Mutating a minibinder against a Pseudomonadota lytic transglycosylase

Target, the lytic transglycosylase: MLELNAILTSCVLQAASIHQLPPQLIAAVMQVEGGRSGTVSKNGNGTEDLGVMQINTGAWLGLVARAHFSGNRQKAYIKLRDDACYNVQVGSWILKRAIQQGGGDIWRGVARYHSATPQYNERYQRKVKSAWRELSAYSFFIE

Starting minibinder, 78 residues: KMTFEEQLERMRKGLKKNGKQVRKLIKAIKKKNPSLSEEDIAEALGDFGFSMLVEMGYLPDKPEDREKMKELHKEVLL

Predicted starting complex, target first:
């Protein structure tokens, strides 16, 4: 039987392999974002951050809806909010894209994942670095 | 867009690079599910990974390619 933590760990490891990312990086971002399946965090600008990796609706919902749901924003919203593996896959793609946009620098990419604003990027980057150092990756997901 | 063979090789590289952590997951699942073999678990991971690729639109859902992805996971991880 696959437990919820084992399923989520499987999603992270597969997304890491698919997108050529360190699995510890994906896990660290997830820990800093603090999301779970079903999590909705409201932003001051009327957008929301959805699910495990806190994917922003303003930035990504339209693209996801067009790419995978034939433009159906409600289906995309529900899938991103509730499907942990889909959320991790999309979030990992976004993270890889951000790293590529930062010229391949992991930590510049991490900062871009969160915000384009430099002072917020540095704070977020430090949180993710700290989480990476604390994670004995995968042992805490399995237990 | 990548072909299936290109996607298979990209997965192979990812699994090799992350292999230590993936094998730790296999062993942990086996410990909690003694009736499953490590081969069964590796195949399940391969099936799961293939489904993730299909869901993202990277691959069509072809049964023969799904089986090749499962075999890759066994080959690399075991």
């Amino acid at each position: 039987m696959l437990e919820l933590n084992a399923i989520l760990t499987s999603c992270v490891l597969q997304a890491a392999s698919i997108h050529q990312l360190p699995p510890q990086l994906i896990a660290a971002v997830m820990q800093v974002e603090g999301g779970r399946s079903g999590t909705v965090s409201k932003n001051g600008n009327g957008t929301e951050d959805l699910g495990v990796m806190q994917i922003n609706t303003g930035a990504w919902l339209g693209l996801v809806a067009r790419a995978h749901f034939s433009g159906n924003r409600q289906k995309a919203y529900i899938k991103l909010r509730d499907d942990a593996c889909y959320n991790v896959q999309v979030g990992s793609w976004i993270l890889k894209r951000a790293i590529q946009q930062g010229g391949g620098d992991i930590w510049r990419g991490v900062a871009r994942y969160h915000s384009a604003t430099p002072q917020y990027n540095e704070r977020y980057q430090r949180k993710v670095k700290s989480a990476w150092r604390e994670l004995s990756a995968y042992s805490f997901f399995i237990e | 867009k990548m072909t299936f063979e290109e996607q298979l090789e990209r997965m192979r590289k990812g699994l090799k690079k992350n292999g230590k952590q993936v094998r730790k997951l296999i062993k942990a699942i086996k410990k909690k599910n003694p009736s499953l073999s490590e081969e069964d678990i590796a195949e399940a991971l391969g099936d799961f990974g293939f489904s993730m690729l299909v869901e993202m639109g990277y691959l069509p859902d072809k049964p023969e390619d799904r089986e090749k992805m499962k075999e890759l996971h066994k080959e690399v991880l075991l």

The site centred on a target helix running through S10, L13, Q14 and I18, flanked by H68, K79 and the stretch from C85 to V90. The binder covered it mainly with its first two helices. All structures and binding effects here were computed, and only experiments could confirm them. Each candidate was made from, and compared with, the best design so far, called the template.

The first candidate was M11S, in helix 1, where methionine rested against target I18. Predicted binding was greatly reduced, and no reliable bound arrangement emerged. Serine was probably too short and polar to cover that isoleucine.

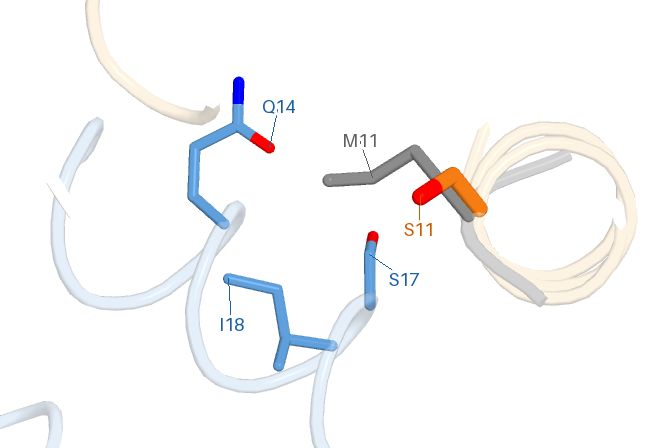
M11S overlaid on the template's pose, with the old side chain gray, the new one orange and target Q14, S17 and I18 blue. Dashes in these pictures mark polar contacts in a single prediction; the discussion ignores those that don't recur across predictions.

Y58K replaced a loop tyrosine that lay against target H19. It was far inferior by the score, and its placement was uncertain. A flexible, charged lysine may have been a poor substitute for a ring beside the histidine.

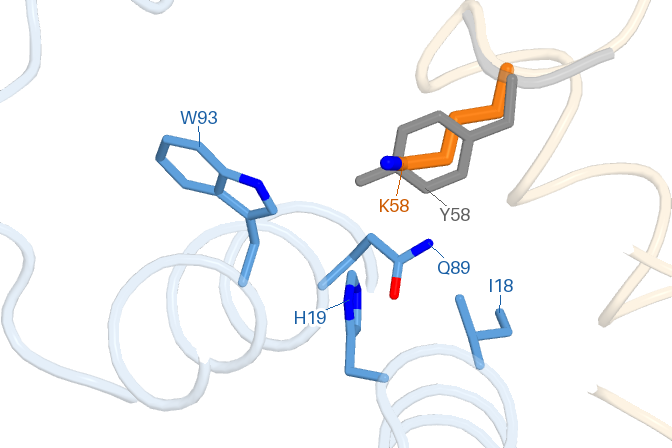
Y58K overlaid on the template's pose near target H19, Q89 and W93.

N33D+F48A changed a loop asparagine with no lasting target contact and a helix 2 phenylalanine seated on target S10, C11 and C85. The result was a large predicted loss. Neither new residue held a contact, and binder N18 lost its hydrogen bond to target S17. Removing the ring was the likelier cause, though it was not tested alone.

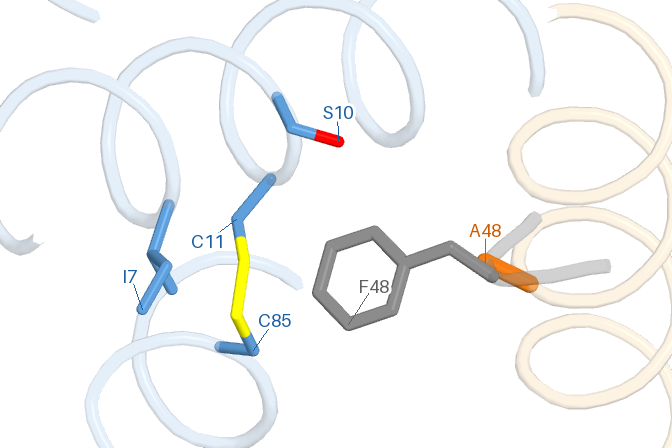
F48A beside target S10, C11 and C85.

Q21M altered a helix 1 glutamine that only grazed target L13, P23 and Q24. This candidate was expected to be a much weaker binder. Methionine engaged all three, plus target F140 and F141, but binder M52 left target A15 and I18, and binder N18 lost its bond to target S17. The added packing may have shifted the binder off more useful contacts.

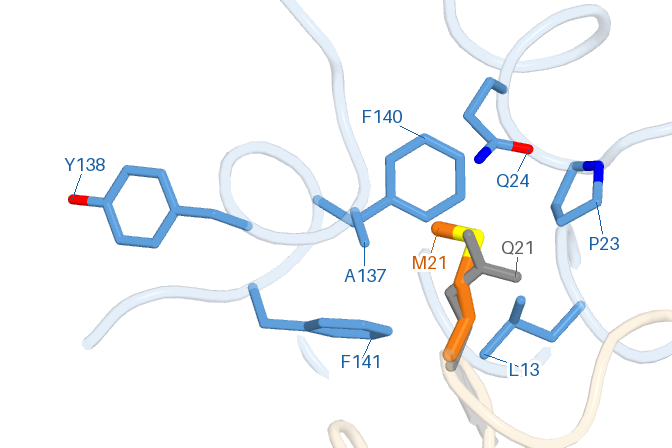
Q21M among target L13, P23, Q24, F140 and F141.

G14Y+A28L enlarged two helix 1 residues: a glycine that skimmed target S17 and Q20, and an alanine without a steady partner. It was a far poorer predicted binder, with no dependable complex. Tyrosine may not have fitted where the chains passed so closely, although the leucine could also have contributed.

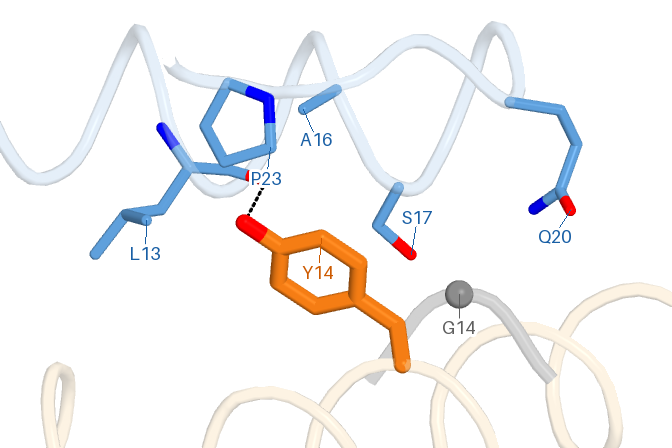
G14Y near target A16, S17 and Q20.

In V22L+L45F, the helix 1 valine had touched target L13, and the helix 2 leucine's backbone had hydrogen-bonded to target Q14. Predicted binding was sharply reduced. The new leucine still met L13, but the phenylalanine lay on target S10 without the Q14 bond, and binder L25, F48 and M52 each lost some packing. The extra bulk perhaps displaced these neighbours.

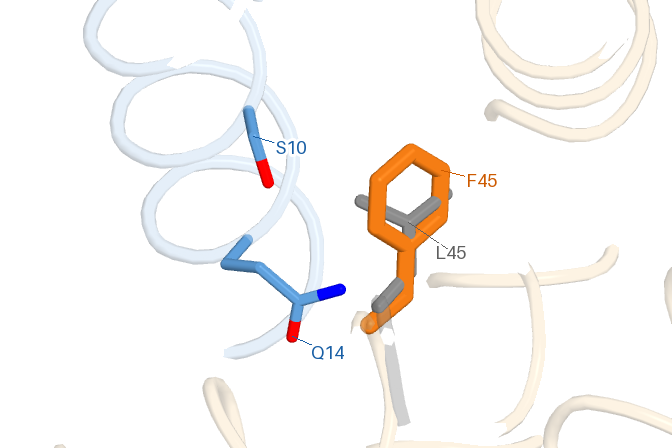
L45F beside target S10 and Q14.

F48Y+E55R changed the helix 2 ring on target S10, C11 and C85, along with a glutamate that formed a salt bridge with target K79, touched Y86 and sat near D83. A large predicted loss followed. Tyrosine kept C11 and C85 but not S10, while arginine paired with D83, faced the like charge of K79 and left Y86. Either the added hydroxyl or the reversed charge could have been responsible.

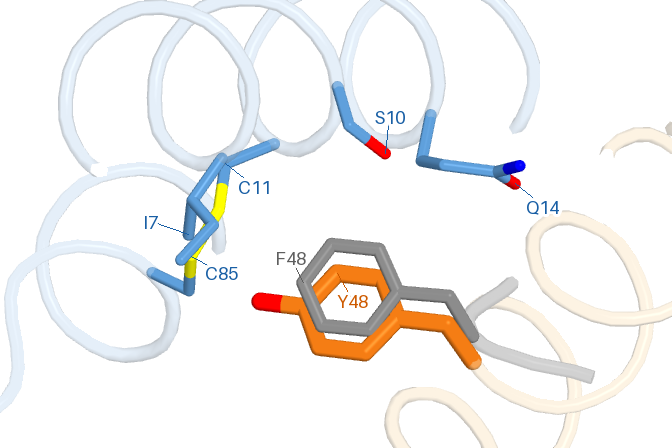
F48Y near target S10, C11 and C85.

N18Q lengthened a helix 1 asparagine that hydrogen-bonded to target S17 and leaned on P23. By the score it was far inferior, and it could not be placed with confidence. The amide was retained, which suggested that its reach mattered.

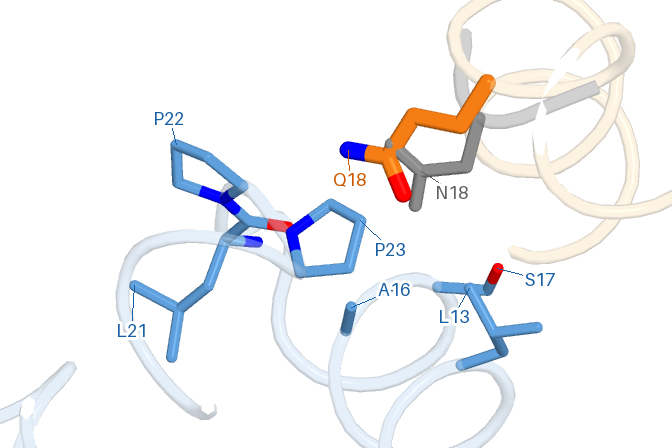
N18Q overlaid on the template's pose near target S17, L21 and P23.

L45T replaced the leucine whose backbone bonded to target Q14. The candidate was a much poorer predicted binder. Threonine only brushed Q14, and binder M52 lost target A15 and I18. Since the bond had also vanished with phenylalanine, leucine may have helped seat helix 2.

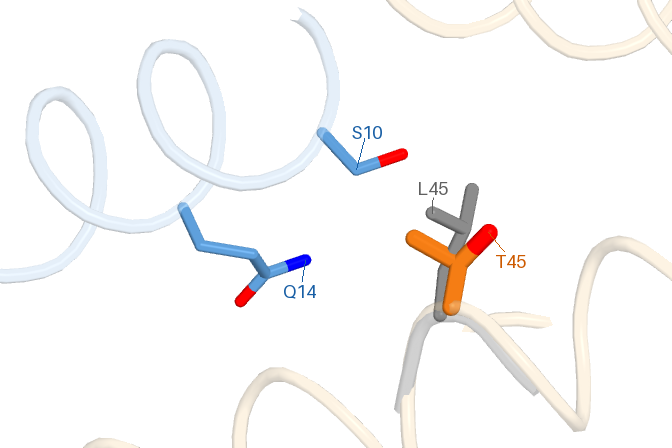
L45T beside target S10 and Q14.

Q21F+A28S changed the glutamine lightly touching target L13, P23 and Q24, and the alanine with no stable contact. Predicted binding was greatly reduced, leaving no trustworthy structure to explain why. As with Q21M, a hydrophobic residue at this edge may have been unhelpful, but the serine's effect was not separated.

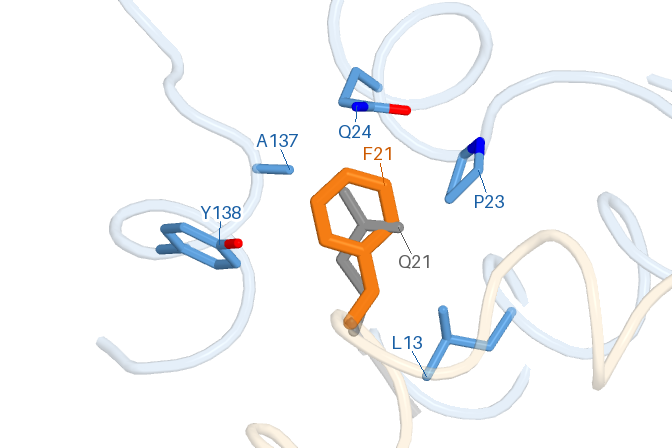
Q21F near target L13, P23 and Q24.

G57F put a ring at the end of helix 2, where glycine had scarcely reached target H68. Predicted binding was improved, and this candidate became the template. Phenylalanine settled on target I18 and H19, and binder M56 gained target W93, while packing was lost between binder R10 and target Q20 and between binder Y58 and target H19. The ring probably filled open space and buried more nonpolar surface around I18.

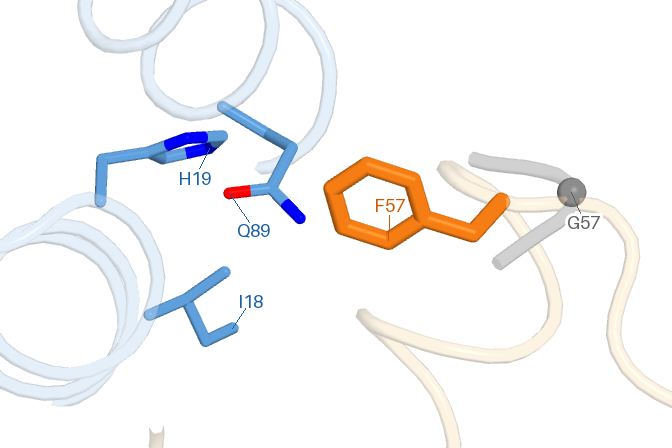
G57F beside target I18, H19 and Q89.

Q21L+L25A was made on the G57F template, where the glutamine touched target F141 and the helix 1 leucine covered target T9, S10 and L13. It gave a large predicted loss and no well-defined binding mode. Alanine likely left that patch uncovered, though another hydrophobic replacement of binder Q21 was also a plausible cause.

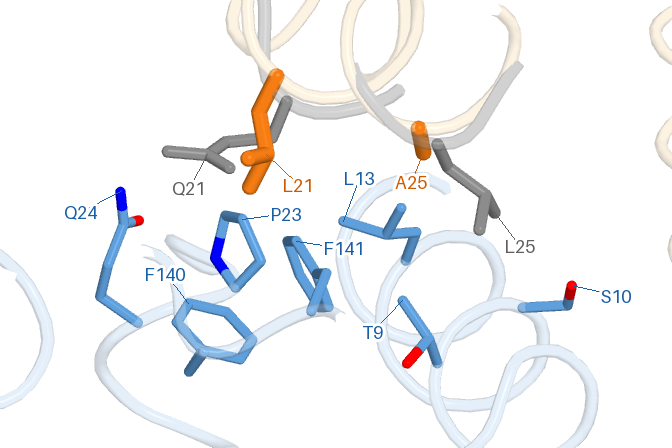
Q21L+L25A overlaid on the template's pose near target T9, S10, L13 and F141.

L25F+M56S changed the same leucine and a helix 2 methionine that lay across target Q89, V90 and W93, its backbone bonded to target H68. The pair was expected to be a far weaker binder, and its position on the target was unresolved. Serine could hardly have matched methionine's nonpolar reach, but neither mutation was isolated.

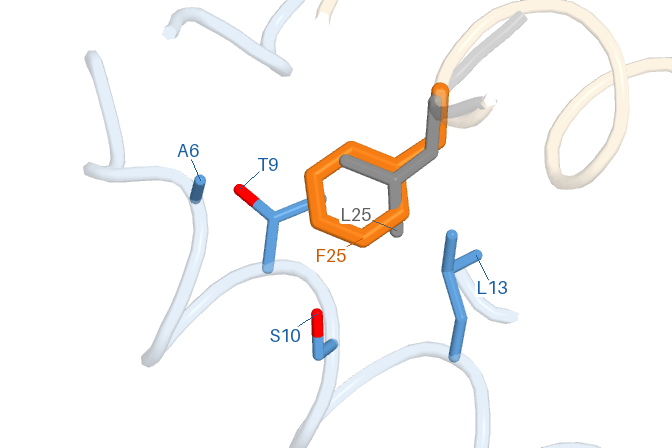
L25F overlaid on the template's pose near target A6, T9, S10 and L13.

G49W replaced a helix 2 glycine in faint contact with target Q14 and I18. It proved far inferior by the score, with no convincing docked structure. Tryptophan probably had no room where the helices approached each other.

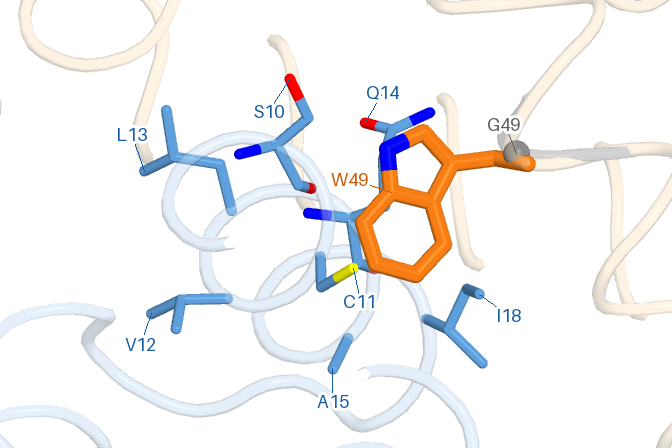
G49W overlaid on the template's pose near target Q14, A15 and I18.

E55Q neutralised the glutamate that paired with target K79, rested on Y86 and sat near D83. Predicted binding was strongly reduced, and the complex became uncertain. Glutamine has nearly the same shape, so the salt bridge apparently outweighed any repulsion from D83.

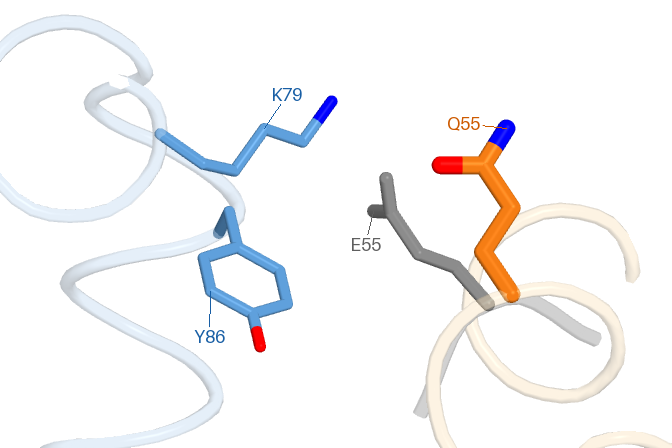
E55Q overlaid on the template's pose beside target K79 and Y86.

V22F+L25F placed rings a turn apart on helix 1, where valine had touched target L13 and leucine had covered target T9, S10 and L13. This brought a predicted gain, and both mutations were kept. Binder F22 met target L13 and Q14, while F25 retained the leucine's partners and added target A6 and F141. Binder Q21 also reached target Q24, and binder K32 hydrogen-bonded to the backbone of target E143. Broader coverage of the target helix was the likely reason, although neither ring could be credited alone.

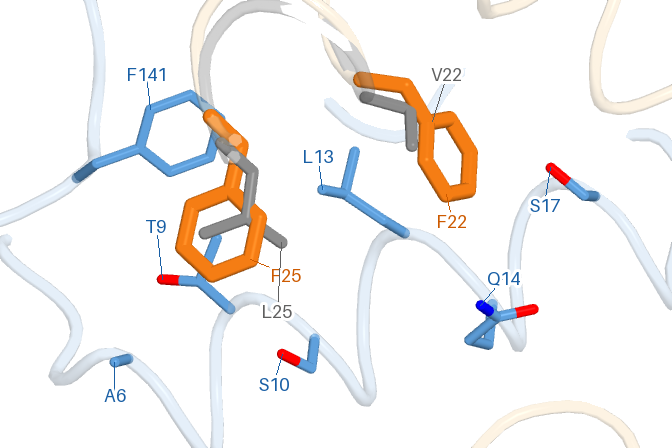
V22F+L25F among target A6, T9, S10, L13, Q14 and F141.

The best design, V22F+L25F+G57F, was far superior to the start by the score: KMTFEEQLERMRKGLKKNGKQFRKFIKAIKKKNPSLSEEDIAEALGDFGFSMLVEMFYLPDKPEDREKMKELHKEVLL

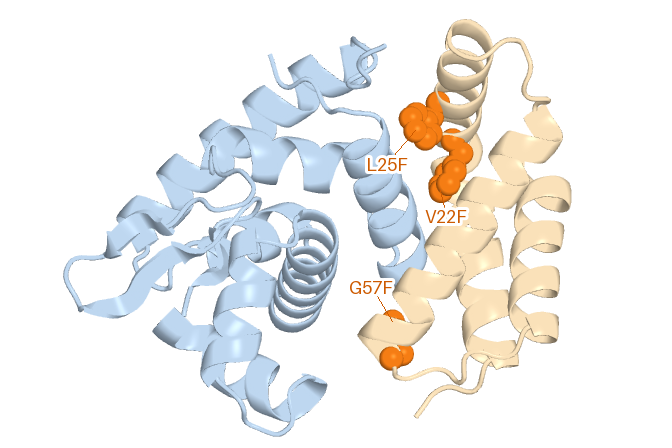
The final complex, with the target pale blue, the binder pale orange and the side chains changed by V22F+L25F+G57F as orange spheres.

Overall, the predictions favored a nonpolar face along the target helix from A6 to I18. In the best design, binder F22 and F25 covered target L13, binder F48 sat on target C11 and C85, and binder M11, M52, L53 and F57 surrounded target I18, with binder M56 extending to target W93. The favored polar residues on the binder were a short amide at 18, glutamine at 21 and a negative charge at 55 facing target K79. Hydrogen bonds also ran from binder R10 to target I18 and Q20, and from binder H73 and the L45 backbone to target Q14.

The predictions argued against shrinking the binder's nonpolar anchors, replacing L45, putting lysine at 58, or adding bulk at G49 and possibly G14. They favored added rings where there appeared to be room, and where binder M52 stayed seated on target A15 and I18.